A phenylalanine sits beside a leucine on a loop of the target, a putative pre-16S rRNA nuclease from Eubacteriales. The site around it takes in a short strand, other loops and several helices, and a 72-residue minibinder lies against it with two helices of its own.

Target sequence: MKILAVDYGDSRTGLATCDRTEFLTTAITPQITLKARNKVAARVCEVAKEIEAEMILIGLPLNMDGTEGERAAKSRKLAKTVELWSGLPVRMWDERQTTCAAADLLDESGTYGSRRKEILDSVSATVILEDYLAWRKEHPGEI

Starting binder sequence: QHVRRRPGESRLELRRRRARRRLLKRVIRQLRSGKRYVQNSGDYSKAEAREYAEGSRKIIGILKMMLARAQQ

Predicted structure:
Amino acid sequence: MKILAVDYGDSRTGLATCDRTEFLTTAITPQITLKARNKVAARVCEVAKEIEAEMILIGLPLNMDGTEGERAAKSRKLAKTVELWSGLPVRMWDERQTTCAAADLLDESGTYGSRRKEILDSVSATVILEDYLAWRKEHPGEI
Amino acid sequence: QHVRRRPGESRLELRRRRARRRLLKRVIRQLRSGKRYVQNSGDYSKAEAREYAEGSRKIIGILKMMLARAQQ
Repeated sequence: MKILAVDYGDSRTGLATCDRTEFLTTAITPQITLKARNKVAARVCEVAKEIEAEMILIGLPLNMDGTEGERAAKSRKLAKTVELWSGLPVRMWDERQTTCAAADLLDESGTYGSRRKEILDSVSATVILEDYLAWRKEHPGEI
Repeated sequence: QHVRRRPGESRLELRRRRARRRLLKRVIRQLRSGKRYVQNSGDYSKAEAREYAEGSRKIIGILKMMLARAQQ
């Protein structure tokens, strides 16, 4: 299955994809720098069409205790719009294991520039996709 | 190598850090396998293989830094 993975952030949105064998994953560049949720959704749908994606995977930024906060609500709103506009199935994926470690790295590096956050979004989208693909191998016939 | 509990780290936090360590190691392994396949399979041009390898190298470099943090 050709999957588009999305790491939706406040300022930037990272993207990654896999081939139909689900073996090769690649970061999609450039990442989305639009801030309005509907503009991000439109761009995600454009990329999904360009790569002929069959599914869209969107990170779910849960609180560490597993509850949903404002970030999760924003991501779910993005997901609803993307599903409606693309006509593709959309799945939310728990990203607690993938993004928290990256944030810790940035805090220790001192001053954060937009360039370092761009690198993390590319990494986060790739890790989200690889985590999901590992799960799919263990759950054949499920989405 | 054992991942030891940090001062003030809860059991839940330690379990999550160990799981994150395992995830990061798995992703690095998968990206390396993909890079080797693209370089060696004959199914890709030299330009395609180089582009994939360069993209993978950058991501692996960051993942290694994240892995080192999770292991401390």

All structures and outcomes here are computed, and no affinity is measured. Each mutant is compared with the baseline, the best design so far, and substitutions always refer to the binder.

What does L31H do in the first helix? Computed binding goes down sharply. Leucine only grazes the target's Thr25, Thr126 and Glu130, whereas histidine hydrogen-bonds to Thr25 and rests against Thr126. The new bond may not repay the cost of burying a polar ring.

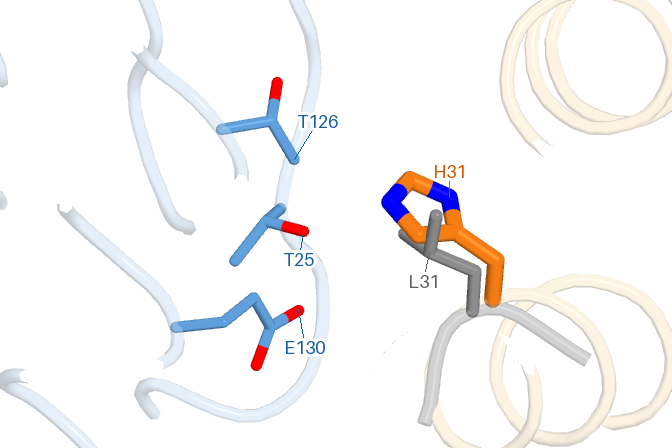
L31H, with the old side chain gray, the new one orange, and target Thr25, Thr126 and Glu130 blue. Only one of the repeated predictions is pictured each time, with dashes for its possible hydrogen bonds; the description keeps to bonds found in a majority of the models.

How does L23H fare? It is strongly disfavored by the calculation. Leucine lies against the target's Val127 and Asp131, and the mutant cannot be placed reliably. Histidine is probably a poor match for the nonpolar valine.

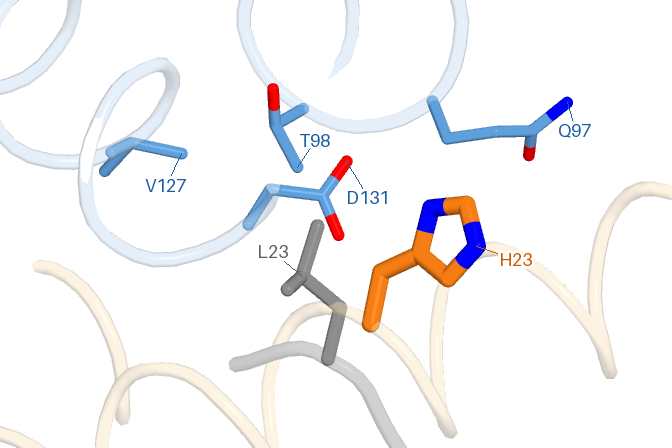
L23H beside target Gln97, Thr98, Val127 and Asp131.

What about L31N/I59M, one substitution in each helix? The pair brings a large predicted loss. In the baseline, binder Ile59 meets target Val123 and Thr126, while Leu31 makes only glancing contact. The mutant's placement is uncertain, and neither substitution can be blamed alone.

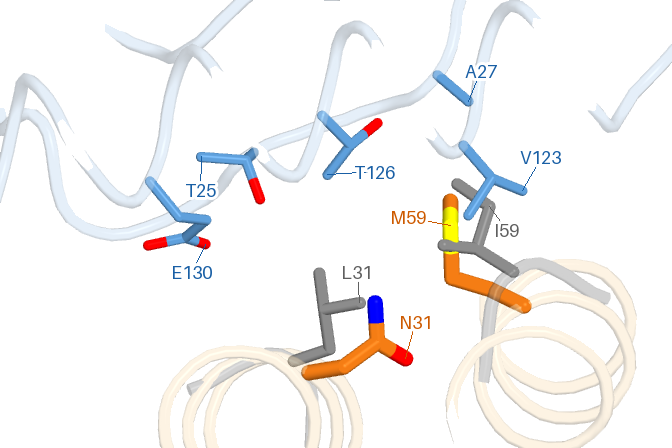
L31N/I59M with target Thr25, Ala27, Val123, Thr126 and Glu130.

What follows from R26P/I62R? This is a far poorer predicted binder, with no dependable bound model. It gives up Arg26, which forms a salt bridge with target Asp131, and Ile62, which touches target Ile119 and Val123. Proline may disrupt the helix, and arginine may put charge against a nonpolar patch.

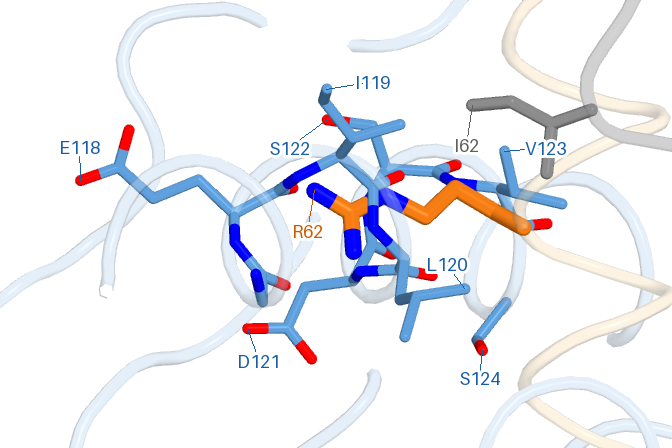
I62R overlaid on the baseline pose, near target Ile119, Leu120 and Val123.

How does V27H/V38F compare? It is much inferior by the score. Binder Val27 normally fits against target Val127 and Glu130, and binder Val38 against target Leu24. Either ring could crowd its site, but the model is too uncertain to say.

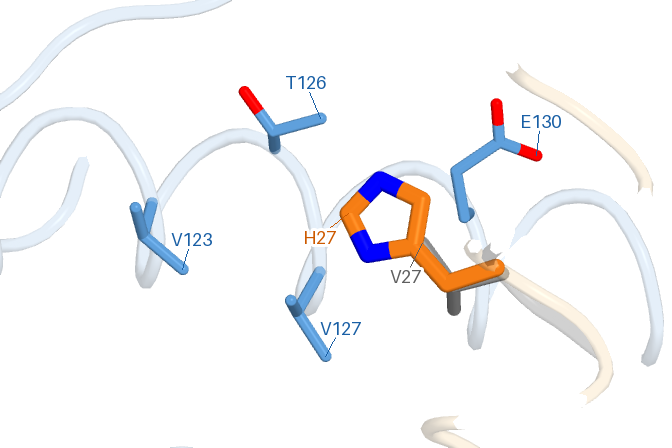
V27H superimposed on the baseline pose, with target Val127 and Glu130.

What happens with R26L/Y37F? Computed binding falls steeply, and no trustworthy arrangement emerges. Leucine cannot keep the salt bridge to target Asp131, and phenylalanine removes the hydroxyl from a ring lying against target Phe23 and Leu24. The lost charge pair is a plausible cause, though it is not isolated.

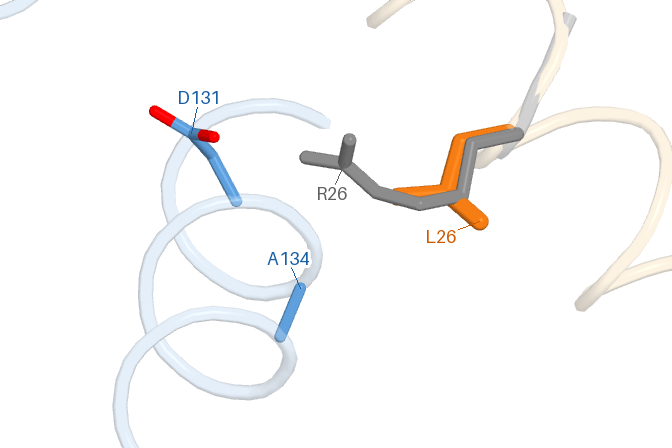
R26L laid onto the baseline pose, beside target Asp131 and Ala134.

What is the effect of G34Y? The calculation strongly disfavors it. Glycine just brushes the target's Phe23 and Leu24, and the mutant has no reliable placement. There may be too little room for a ring where the helix passes this loop.

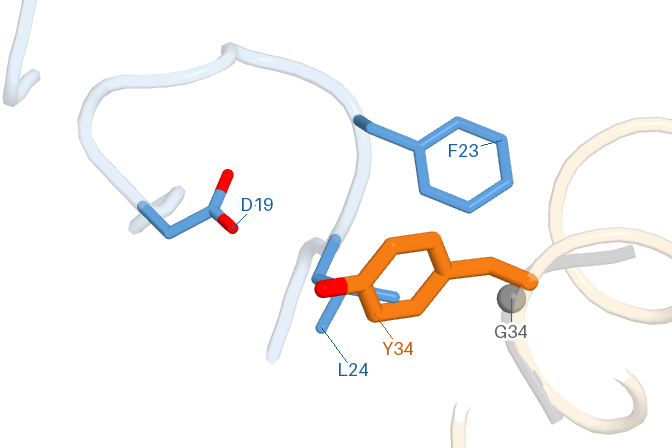
G34Y overlaid on the baseline pose, with target Asp19, Phe23 and Leu24.

How does R16Y fare? It gives a predicted gain and becomes the baseline. Arginine touches target Met64 and hydrogen-bonds to its backbone, but sits near the like charge of target Arg96. Tyrosine lies against Met64, Arg96 and Gln97 and hydrogen-bonds to Arg96, so it probably trades repulsion for a useful contact. Binder Leu12 and Ala19 also reach Met64 and Gln97, respectively.

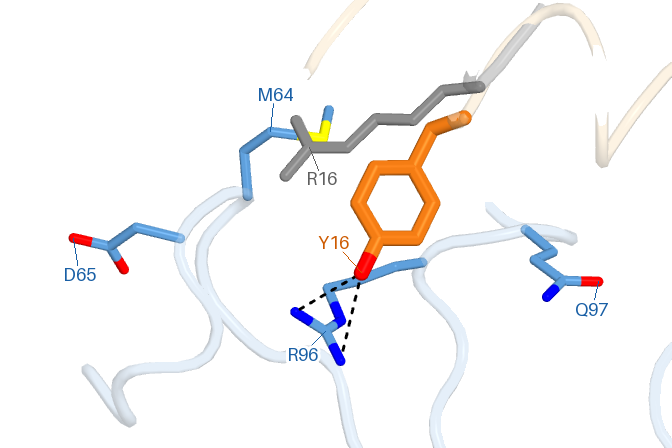
R16Y among target Met64, Asp65, Arg96 and Gln97.

What does L23F do to this baseline? The predicted loss is large. Leucine now nestles among target Gln97, Thr98, Val127 and Asp131, while the mutant cannot be positioned with confidence. Together with the histidine result, this suggests that shape matters here and that being nonpolar is not enough.

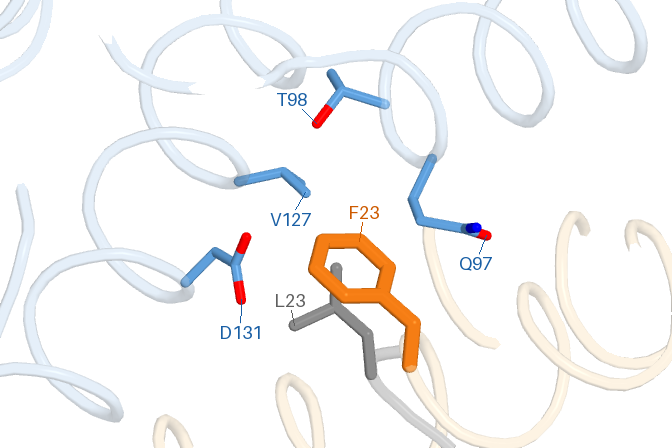
L23F with target Gln97, Thr98, Val127 and Asp131.

And L31K? It makes a much poorer predicted binder, with an uncertain pose. Leucine lightly touches target Thr25 and Glu130, so lysine might seem to have an acidic partner nearby. Yet every polar replacement tried here accompanies a large loss, hinting that leucine supports the fold or the fit beyond its direct contacts.

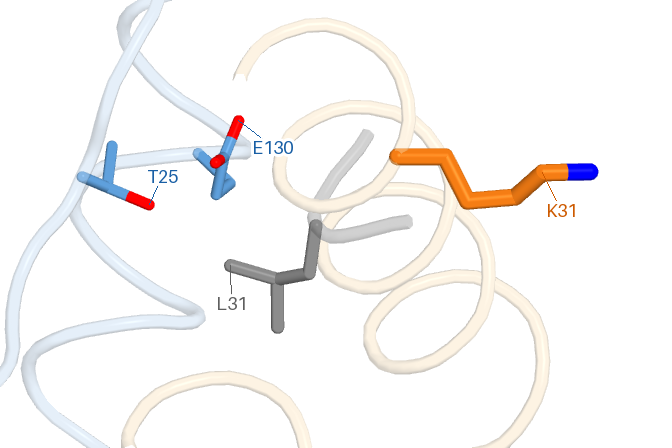
L31K superimposed on the baseline pose, near target Thr25 and Glu130.

What about Q30K, one position earlier? It is favored by the calculation and carried forward. Glutamine only skims target Glu130 and Lys137. Lysine forms a salt bridge with Glu130, leans on target Phe23 and hydrogen-bonds to the backbone of target Glu22. Its length and charge appear to suit the space between loop and helix.

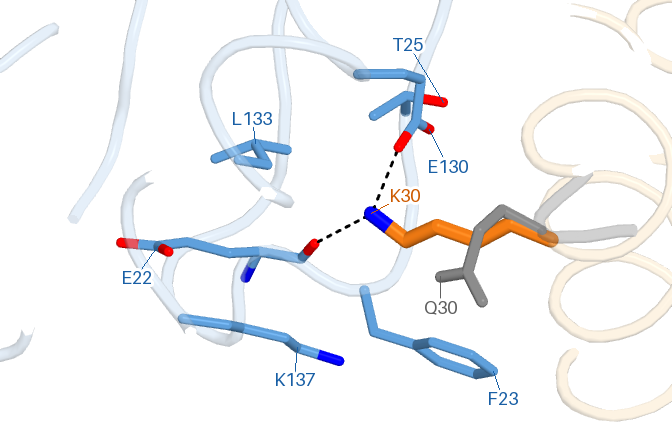
Q30K with target Glu22, Phe23, Glu130 and Lys137.

How does R20L/G34I compare? Computed binding goes down. Leu20 keeps arginine's contact with target Gln97 and adds Thr98, and Ile34 presses on target Phe23 and Leu24. However, binder Val38, Ile62 and Arg69 lose target Leu24, Arg116 and Asp104, respectively, so the closer local packing may shift the binder elsewhere.

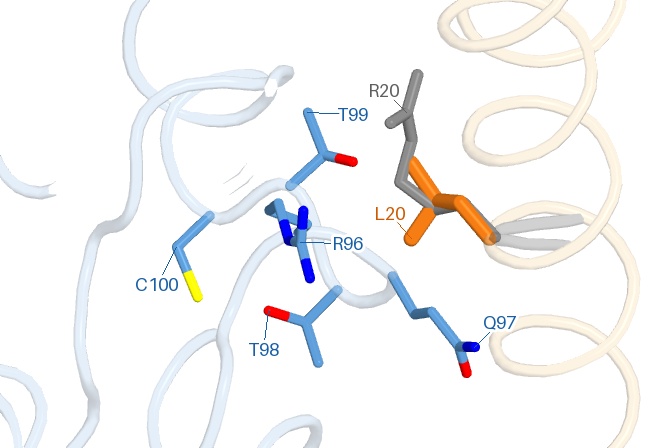
R20L beside target Gln97, Thr98 and Thr99.

What comes of Y16F/M65L? The score is about level, and the baseline stays. Phe16 still contacts target Met64, Arg96 and Gln97 without the hydrogen bond, and Leu65 touches target Arg116 as methionine does. The ring at position 16 seems to matter more than its hydroxyl, although the substitutions could offset each other.

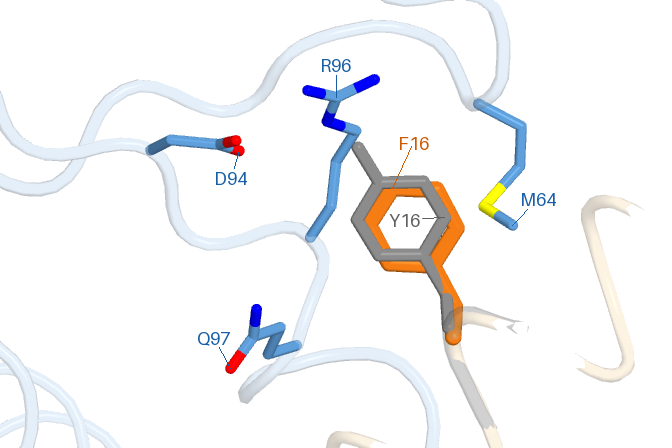
Y16F among target Met64, Asp94, Arg96 and Gln97.

What does R21V/I59V do? It is superior by the score, and both substitutions enter the baseline. Position 21 has no consistent target contact before or after. Val59 keeps isoleucine's contact with target Val123 but drops Ala27, and binder Ile62 loses target Arg116 and Ile119. The contacts do not explain the gain, and neither substitution can take sole credit.

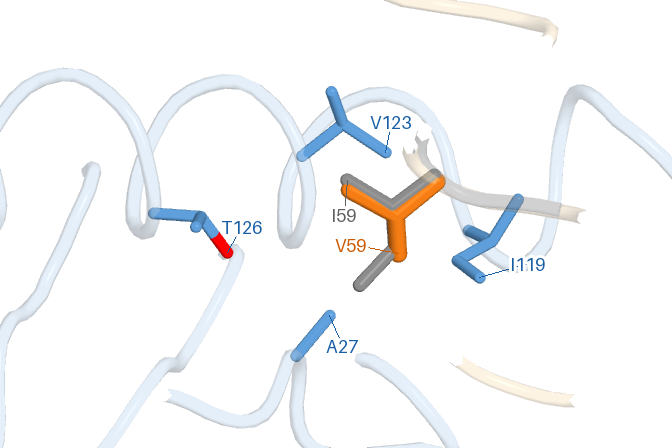
I59V with target Ala27, Ile119, Val123 and Thr126.

How does V59E/M65F fare? Computed binding is essentially unchanged, so the pair is not kept. Glu59 retains target Val123 and adds hydrogen bonds to target Thr126 and the backbone of Ala27. Position 65 moves from target Arg116 to Leu105 and Tyr112. The cost of burying a charge may cancel these additions.

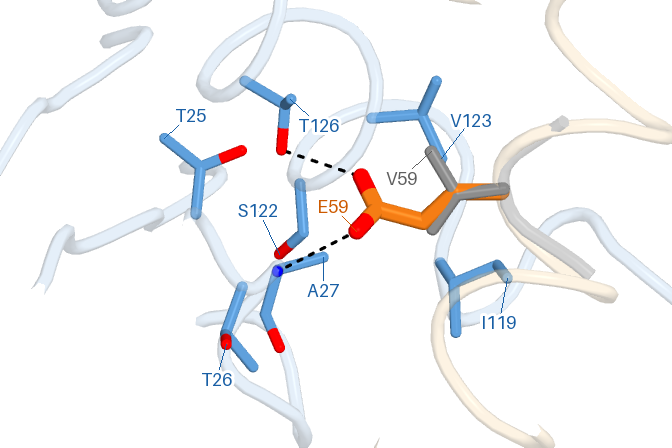
V59E near target Ala27, Val123 and Thr126.

What happens with V59W? It is heavily disfavored by the calculation. Tryptophan reaches target Ala27 as well as Val123. Binder Tyr44 and Ile62 gain contacts, but binder Leu24 loses target Val127. The bulky ring may disturb how the helices sit, though the contacts alone hardly explain so large a loss.

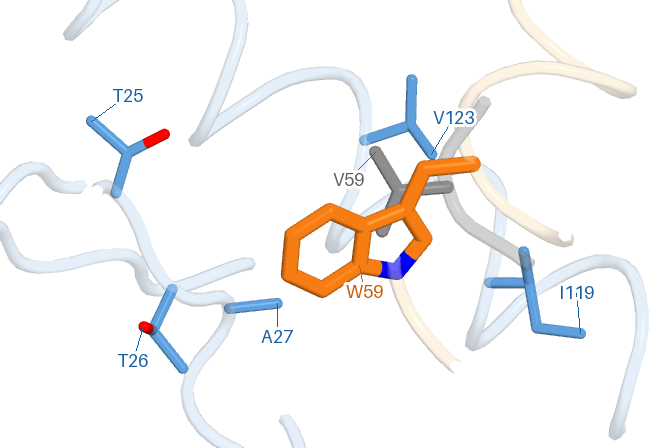
V59W beside target Ala27, Ile119 and Val123.

Which design ranks highest overall? It is R16Y/R21V/Q30K/I59V, a far better predicted binder than the start, with a confidently modelled interface.

Its sequence: QHVRRRPGESRLELRYRRARVRLLKRVIRKLRSGKRYVQNSGDYSKAEAREYAEGSRKVIGILKMMLARAQQ

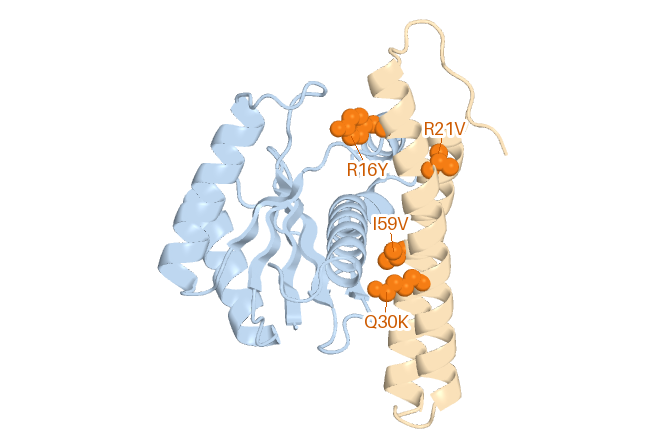
The final complex, with the target pale blue, the binder pale orange, and side chains that differ from the start as orange spheres.

What does this target want from a binder? Along the first helix, the predictions favor an aromatic ring at position 16 against target Met64, Arg96 and Gln97, leucine at 23 against target Thr98, Val127 and Asp131, and lysine at 30 to pair with target Glu130. They also favor keeping leucine at 31 and glycine at 34. Binder Arg26, Val27, Tyr37 and Val38 seem worth retaining, though each is changed only in a double mutant.

On the second helix, binder Val59, Ile62, Leu63 and Met66 form a nonpolar cluster around target Val123, and binder Tyr52 hydrogen-bonds to the backbone of target Thr25. The predictions disfavor rings at 23, polar residues at 31, tyrosine at 34 and tryptophan at 59. They reward side chains that match the local space and charge, and added contacts alone do not assure a gain.